# A minibinder along a strand of a DUF3224 domain-containing protein

The starting design was an 84-residue minibinder that laid its fourth strand alongside a strand of its target, a DUF3224 domain-containing protein. Every structure and binding effect described here was predicted by computation, and none was measured.

Target sequence: MAAHRPAPAVRETERTTMPAQTTGRISYANWTEQPIGSDATSPRLARACVTNNFSGGIEADRTACEYTIVYTSDKTGTFTGLELLTGRLDGREGSFVLEERGAFDADGTVRCTFEVVPGSATGDLVGLSGSGSFRCEAGSPSFPYTFDYRMD

Starting design: MEFEPGERYTLDDPEFAGINVTAEILSAVPDGDGILYTFRIDLRDEDGNLLIAMQNFFVSNDEDDVEEAMYDSAREALAQLRAQ

Co-folded model of the target and the binder:
């Protein structure tokens, strides 16, 4: 044996679960609200329903989304909600649920963070976990989101 | 003639019998060759209680199209209310 081959490098990436980030846009339609209890006072509660479309890394049309809202004034408040997405995440097909929470200020700006509900993912998305956010400026029919996730 | 932010309108149609329907323009901003309108429609009973509200968007250069969009949203809100 005249030649010596170096020892092969050990591969370090064979079983990694790599975090990923994806981005895109949300557009909404038919935001509806109904009072919970009295609408004559402040603070007050409302329930809202909305249909969203996600584009970009998440592709999900006509999502089912519901919020519970606390109005702390006529123009300010907080909310929590749940959203069921059915479609694709970076080419993986399935469905998952987001738990969402946020606030809106007197300027009409909405800020929201969200997390995948553990165990809610189906199809090629089984094992999905992640969190993200969006910021919706007043009067905007569409707005950007970010989503950081991991497939286990 | 023009729909401007802060302006409120009563929408009147036989379909709204017994329901007070108002529209408010929340914003109006340039968007390409048209204007992006955001509006809110409130449906109230005759005692003034809010039954349901809807917020929507519409892009147009034509005020008749914007008015029609507000009526369409009012009809959709009424339909949702009656389906409950």
């Amino acid at each position: 044996m005249a030649a010596h081959r170096p020892a092969p490098a050990v591969r370090e990436t064979e079983r990694t679960t790599m975090p990923a980030q994806t981005t895109g846009r949300i557009s909404y339609a038919n935001w509806t609200e109904q009072p919970i209890g009295s609408d004559a006072t402040s603070p007050r509660l409302a329930r809202a329903c909305v249909t969203n479309n996600f584009s970009g890394g998440i592709e999900a049309d006509r999502t089912a989304c519901e919020y519970t809202i606390v109005y702390t004034s006529d123009k300010t408040g907080t909310f929590t909600g749940l959203e069921l997405l059915t479609g694709r995440l970076d080419g993986r097909e399935g469905s998952f649920v987001l738990e969402e929470r946020g606030a809106f200020d007197a300027d009409g700006t909405v800020r929201c963070t969200f997390e995948v509900v553990p165990g809610s993912a189906t199809g090629d998305l089984v094992g999905l976990s992640g969190s993200g956010s969006f910021r919706c400026e007043a009067g905007s029919p569409s707005f950007p989101y970010t989503f950081d996730y991991r497939m286990d | 003639m023009e729909f401007e932010p802060g302006e409120r309108y009563t929408l009147d149609d036989p379909e709204f019998a017994g329901i007070n329907v108002t529209a408010e323009i929340l914003s109006a901003v340039p968007d390409g060759d048209g204007i992006l309108y955001t509006f809110r429609i409130d449906l109230r009973d005759e005692d003034g209680n809010l039954l349901i509200a809807m917020q929507n968007f519409f892009v147009s250069n034509d005020e008749d199209d914007v008015e029609e969009a507000m009526y369409d949203s009012a009809r959709e809100a009424l339909a949702q209310l009656r389906a409950q």

Binder A53 and Q55 made backbone-to-backbone hydrogen bonds with target E33 and W31. Around this pairing, binder I52 packed against target T32 and Q34, M54 against N30 and T32, and F57 against Y28 and P141, while binder N56 hydrogen-bonded to target N30. Binder R40 and R44 formed salt bridges with target E33 and D39, respectively.

Each step applied one or more substitutions to the incumbent, the best design up to that point.

## Around target T32

In step 1, the binder was altered by Q80R, and its predicted grip on the target tightened. Binder Q80, in the helix, had only grazed target T32, whereas arginine formed a hydrogen bond with it. The longer side chain probably brought a donor within reach of the threonine. Q80R was carried forward.

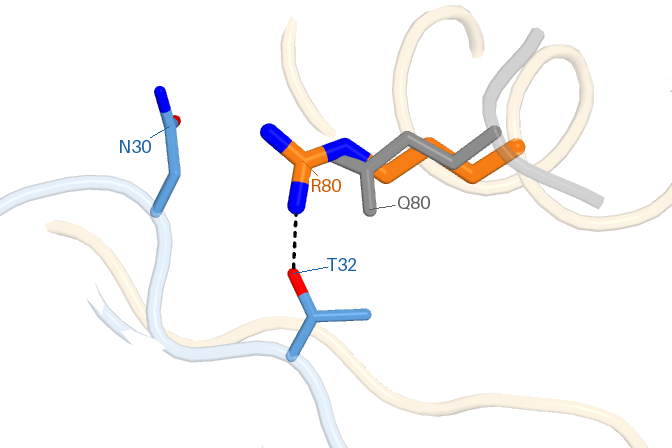
Binder Q80R near target N30 and T32, with the old side chain in gray, the new one in orange and target residues in blue. Each close-up shows one of several predicted models, with close polar atoms joined by dashes; some don't hold up in repeat predictions, and the text doesn't count them.

In step 2, M54Q left the design a weaker binder in the prediction. Methionine, on strand 4, had rested against target N30 and T32; glutamine traded that packing for a hydrogen bond to T32. Binder R80 lost its own bond to T32 and merely packed there, N56 lost its bond to the target N30 backbone, and the like charges of binder R40 and R44 came close. The new hydrogen bond apparently did not repay these costs, and methionine stayed.

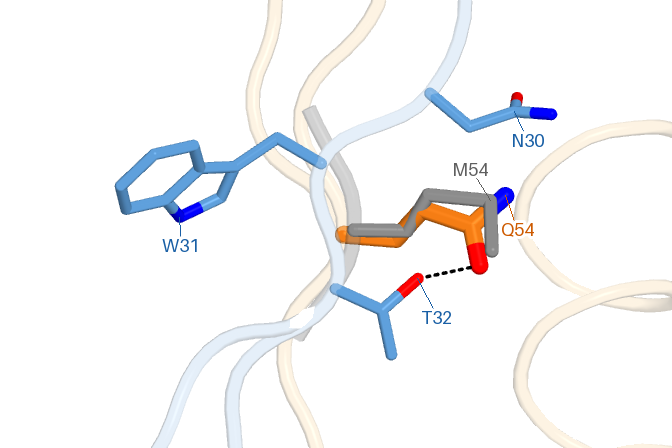
Binder M54Q with target N30, W31 and T32.

## Strand 4 and the neighboring loop

In step 3, the modelled interaction of the L50V variant kept about the strength of the incumbent. Like leucine, valine in this binder loop packed against target P35 and made a backbone hydrogen bond to D39. It also packed against D39, while binder R44 lost its salt bridge to that residue. Either aliphatic side chain seemed adequate, and L50 was retained.

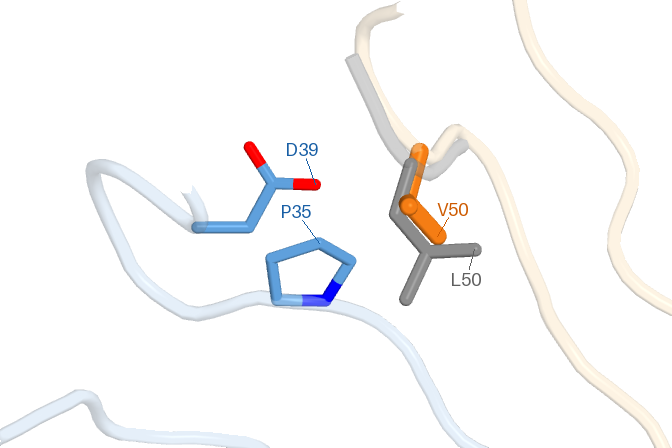
Binder L50V with target P35 and D39.

In step 4, with G48S+Q55H, the design ranked far below the incumbent in predicted binding. Binder loop position 48 had no steady target contact with either residue. Binder Q55 had been hydrogen-bonding to target Y28 in the incumbent; histidine lost that bond but kept the backbone pairing and packing with W31. A rigid ring may not reach where glutamine's amide did, although serine could also have strained the loop. Neither substitution was kept.

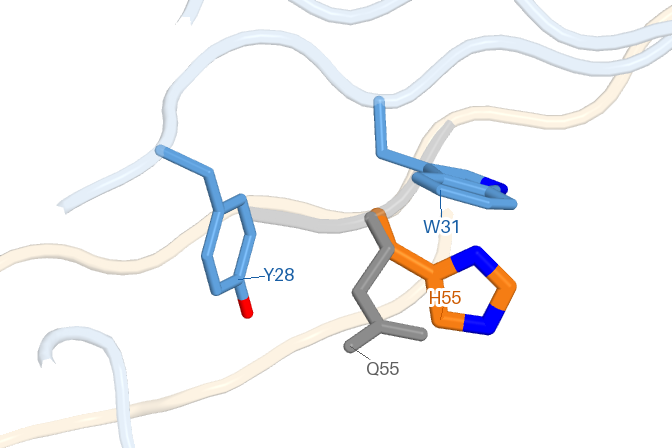
Binder Q55H with target Y28 and W31.

## Facing target G139

In step 5, the binder was altered by I19L+S27I, which strengthened its computed hold on the target. Binder loop position 19 had no steady target contact before or after. On strand 2, serine had hardly reached target G139, but isoleucine packed against it. Glycine leaves its backbone exposed, so a larger nonpolar neighbor plausibly helped, though the substitutions were never tested separately. Both entered the incumbent.

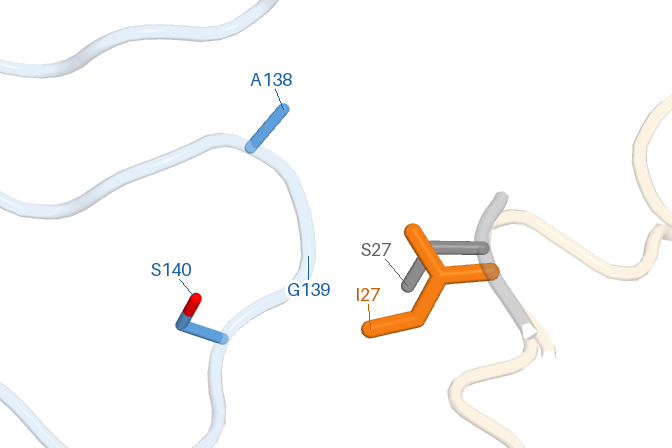
Binder S27I with target A138, G139 and S140.

## The paired strands

In step 6, A53N left the design about as good a binder by prediction. Asparagine preserved the strand pairing with target E33 and added a hydrogen bond to that residue's backbone, while binder R40 lost its salt bridge to E33. The gain and loss may have offset each other. The incumbent stood.

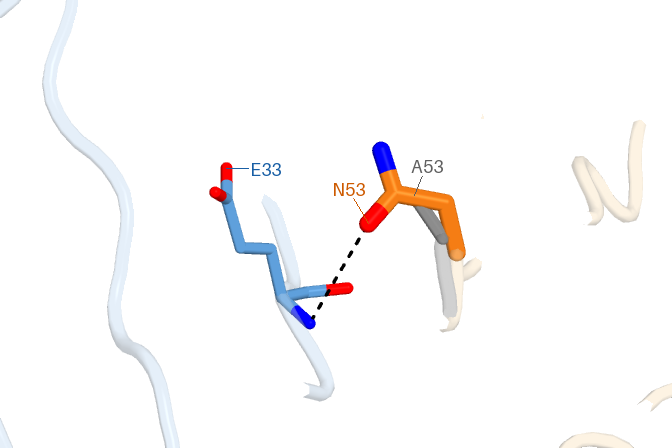
Binder A53N with target E33.

In step 7, the predicted interaction of the I27Q+Q55V variant lost strength against the incumbent. Glutamine at binder position 27 still packed against target G139. Valine at 55 kept the contacts with target W31 but had no polar group to bond with Y28. Binder T38 also lost its packing against G139, and R40 its salt bridge to E33. The missing Y28 bond echoed step 4, but the cost could not be assigned to one substitution. Both were discarded.

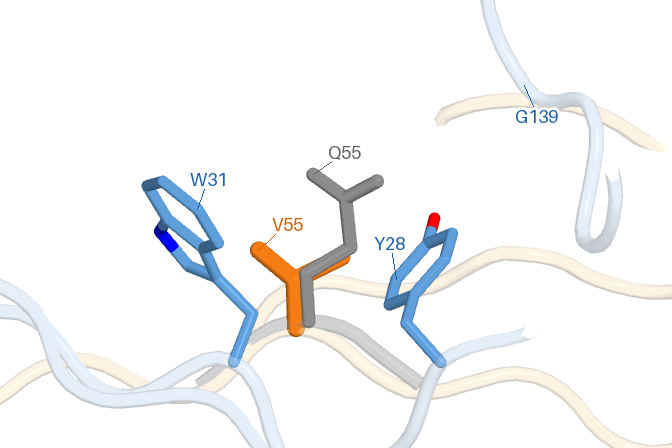
Binder Q55V with target Y28, W31 and G139.

In step 8, with N56S, the design fell below the incumbent as a predicted binder. Binder N56 had packed against target N30 and hydrogen-bonded to both its side chain and backbone. Serine, probably too short, made no steady target contact, and binder I52 lost its packing against T32. Binder L50 gained packing against target D39 and L51 a backbone bond to Q34, apparently too little compensation, while binder R40 and R44 again drew close. Asparagine stayed.

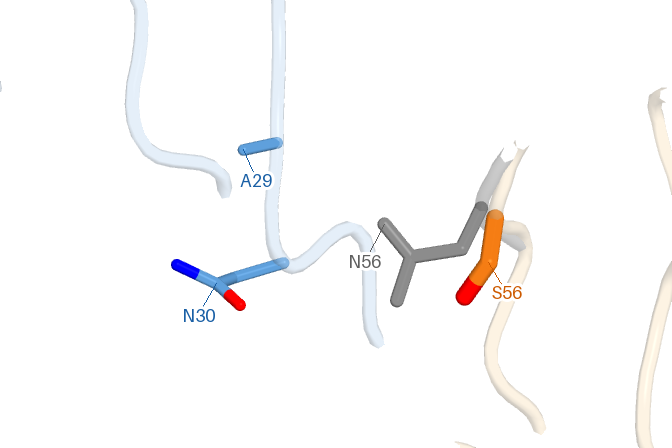
Binder N56S with target A29 and N30.

In step 9, the binder was altered by A53S, and its modelled grip tightened. Serine made the same backbone pairing with target E33 as alanine, and binder R40 lost its salt bridge to E33. These contacts did not explain the gain, though they suggested that the bridge was dispensable. A53S was carried forward.

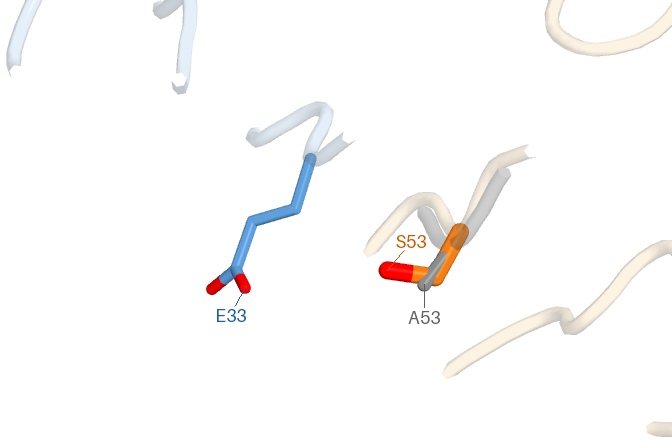
Binder A53S with target E33.

## Against target N30 and T32

In step 10, M54Q+F58Y left the design a far weaker binder in the prediction. Glutamine again exchanged methionine's packing against target N30 and T32 for a hydrogen bond to T32. Binder position 58, also on strand 4, had no steady target contact with either ring, but its neighbor F57 lost its packing against target Y28. The pair was dropped.

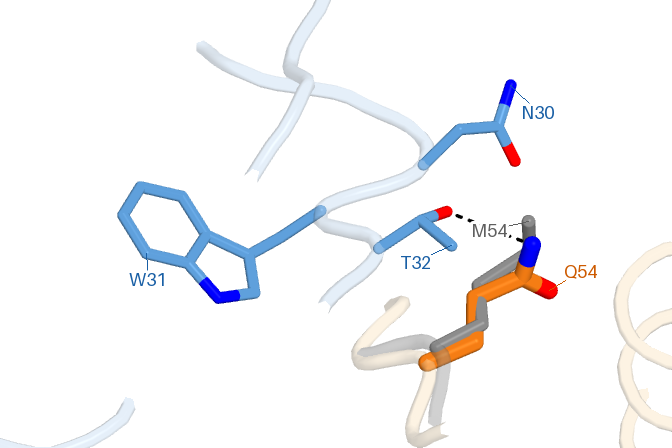
Binder M54Q, from the M54Q+F58Y variant, with target N30, W31 and T32.

In step 11, the computed interaction of the variant carrying M54Q alone lost a great deal of strength against the incumbent. This time glutamine retained packing against target N30, but at T32 it again replaced packing with a hydrogen bond, and binder R80 went from bonding with T32 to packing against it. M54Q thus needed no partner to cause a large drop, perhaps because an amide is costlier to shield from water than methionine's thioether. It was not kept.

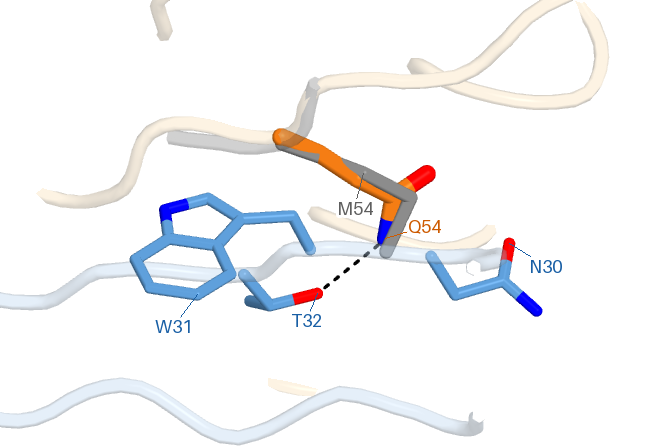
Binder M54Q with target N30, W31 and T32.

In step 12, with E7D+M54Q, predicted binding ranked far below that of the incumbent. Binder position 7, on strand 1, had no steady target contact with either acid. Q54 bonded to target T32 without methionine's packing, binder N56 lost its bond to the N30 backbone, and T38 its packing against G139. Given step 11, M54Q was probably enough to explain the result. The incumbent was unchanged.

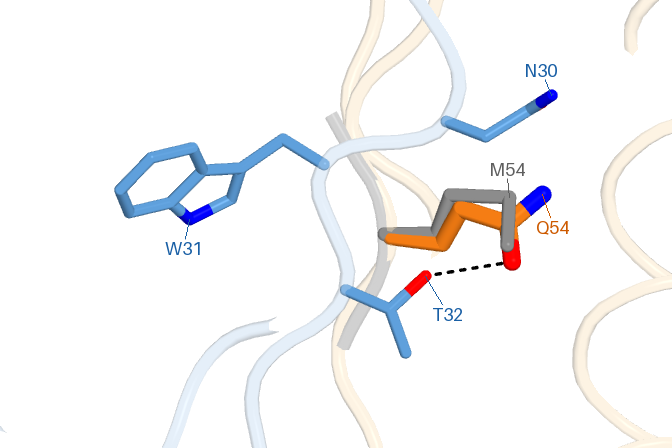
Binder M54Q, from the E7D+M54Q variant, with target N30, W31 and T32.

In step 13, the binder was altered by M54D, and its predicted grip loosened greatly. The variant could not be placed on the target with confidence, so its contacts were unknown. A short, charged aspartate would be expected to cover target N30 and T32 poorly and to resist leaving water. Methionine remained.

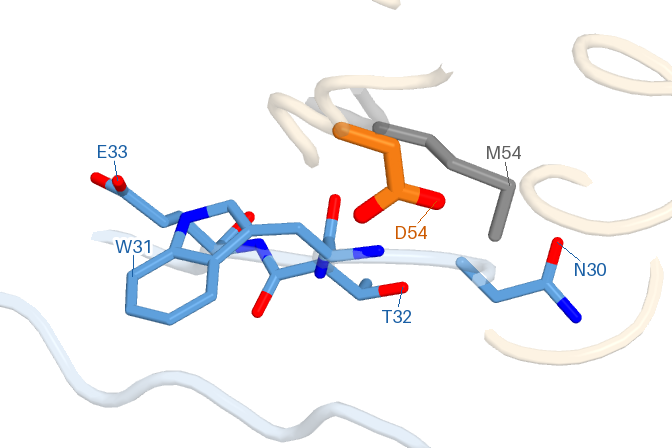
Binder M54D laid onto the earlier design's pose, with target N30, W31, T32 and E33.

## The binder's outlying loops

In step 14, N61D left the design an about equally good binder in the model. Neither residue at this binder loop position made steady contact with the target, which probably explained why the added charge mattered little. It was not adopted.

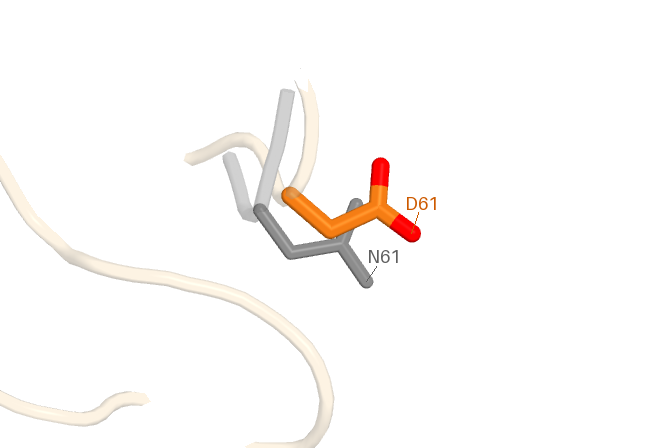
Binder N61D, with no target residue close enough to be drawn.

In step 15, the predicted interaction of the E15D variant roughly matched that of the incumbent. The substitution shortened an acidic side chain in another binder loop, with no steady target contact before or after. E15 was retained.

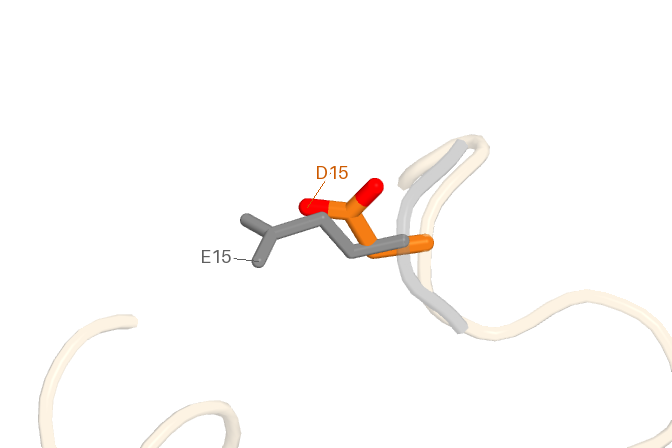
Binder E15D, with no target residue close enough to be drawn.

## Along target N30 to E33

In step 16, with V29E+M54Q, the design ranked far below the incumbent in computed binding. Binder position 29, on strand 2, made no steady target contact in either form. Q54 once more offered target T32 a hydrogen bond in place of methionine's packing. Binder R80 gained packing against T32, but N56 lost its bond to the N30 backbone. Any effect of V29E could not be separated from that of M54Q, and neither was kept.

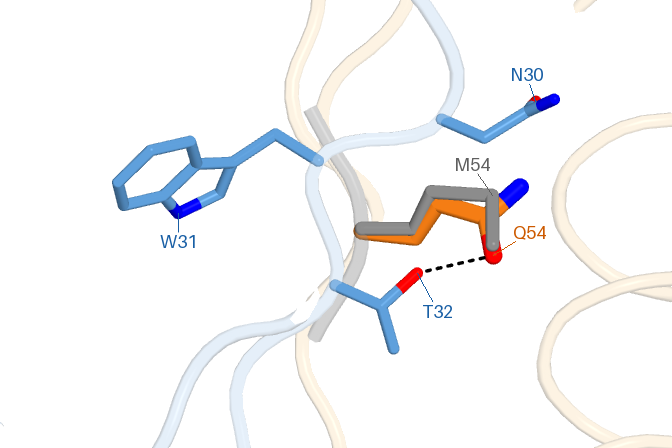
Binder M54Q, from the V29E+M54Q variant, with target N30, W31 and T32.

In step 17, the binder was altered by S53E+Q55L, and its predicted hold weakened sharply. The backbone pairing survived, but binder E53 placed a negative charge near target E33. Leucine at 55 packed against target W31 yet could not bond to Y28, and binder T38 lost its packing against G139. Repulsion and the lost hydrogen bond could both have contributed. The pair was discarded.

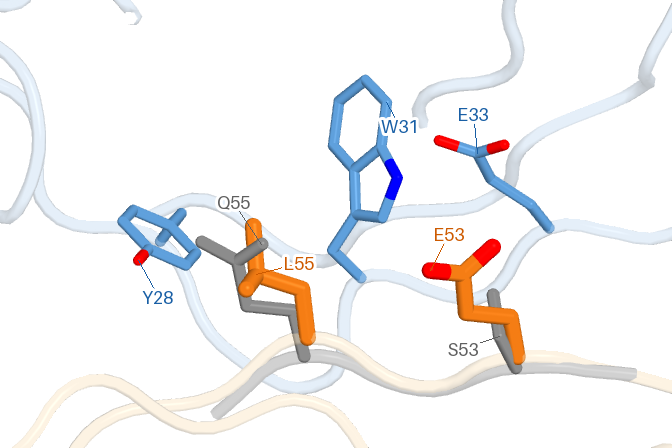
Binder S53E+Q55L with target Y28, W31 and E33.

## The whole interface

The best design overall was the incumbent from step 9, carrying I19L+S27I+A53S+Q80R. It was predicted to bind far better than the starting design, with a confidently modelled interface.

Final design: MEFEPGERYTLDDPEFAGLNVTAEILIAVPDGDGILYTFRIDLRDEDGNLLISMQNFFVSNDEDDVEEAMYDSAREALARLRAQ

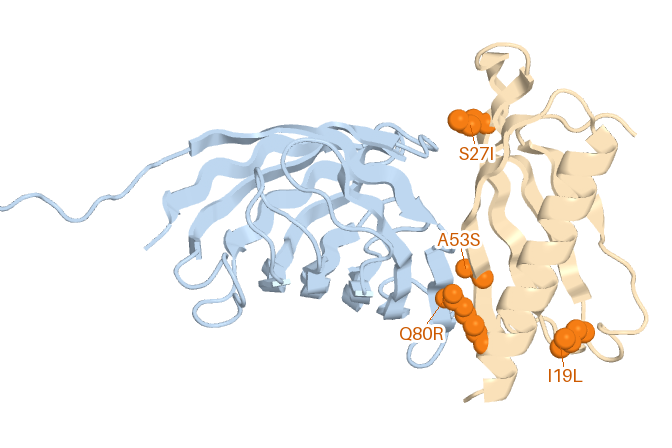
The final complex, with the target in pale blue, the binder in pale orange and side chains that differ from the start as orange spheres.

The predictions favored a binder strand paired with the backbone of target W31 and E33, with particular side chains along it. Binder position 54 favored a long, nonpolar methionine against target N30 and T32, and position 56 an asparagine able to hydrogen-bond with N30. Glutamine at 55 packed against target W31 and bonded to Y28; every replacement lost that bond and ranked lower, though each came with another substitution. Serine was favored at 53, for reasons the contacts left unclear.

Around the strand, the predictions favored arginine at binder position 80, reaching target T32, and probably isoleucine at 27, against G139 and beside the contact made by binder T38. Leucine or valine served at 50, against target P35. Binder I52 (against target T32 and Q34), F57 (against Y28 and P141), L36 (against P141) and Q84 (bonded to Q34) also supported the final interface but were never varied. The starting salt bridges appeared expendable. What the predictions disfavored was glutamine or aspartate at binder position 54, shortening N56 to serine and, less certainly, replacing Q55 or placing an acid at 53 beside target E33.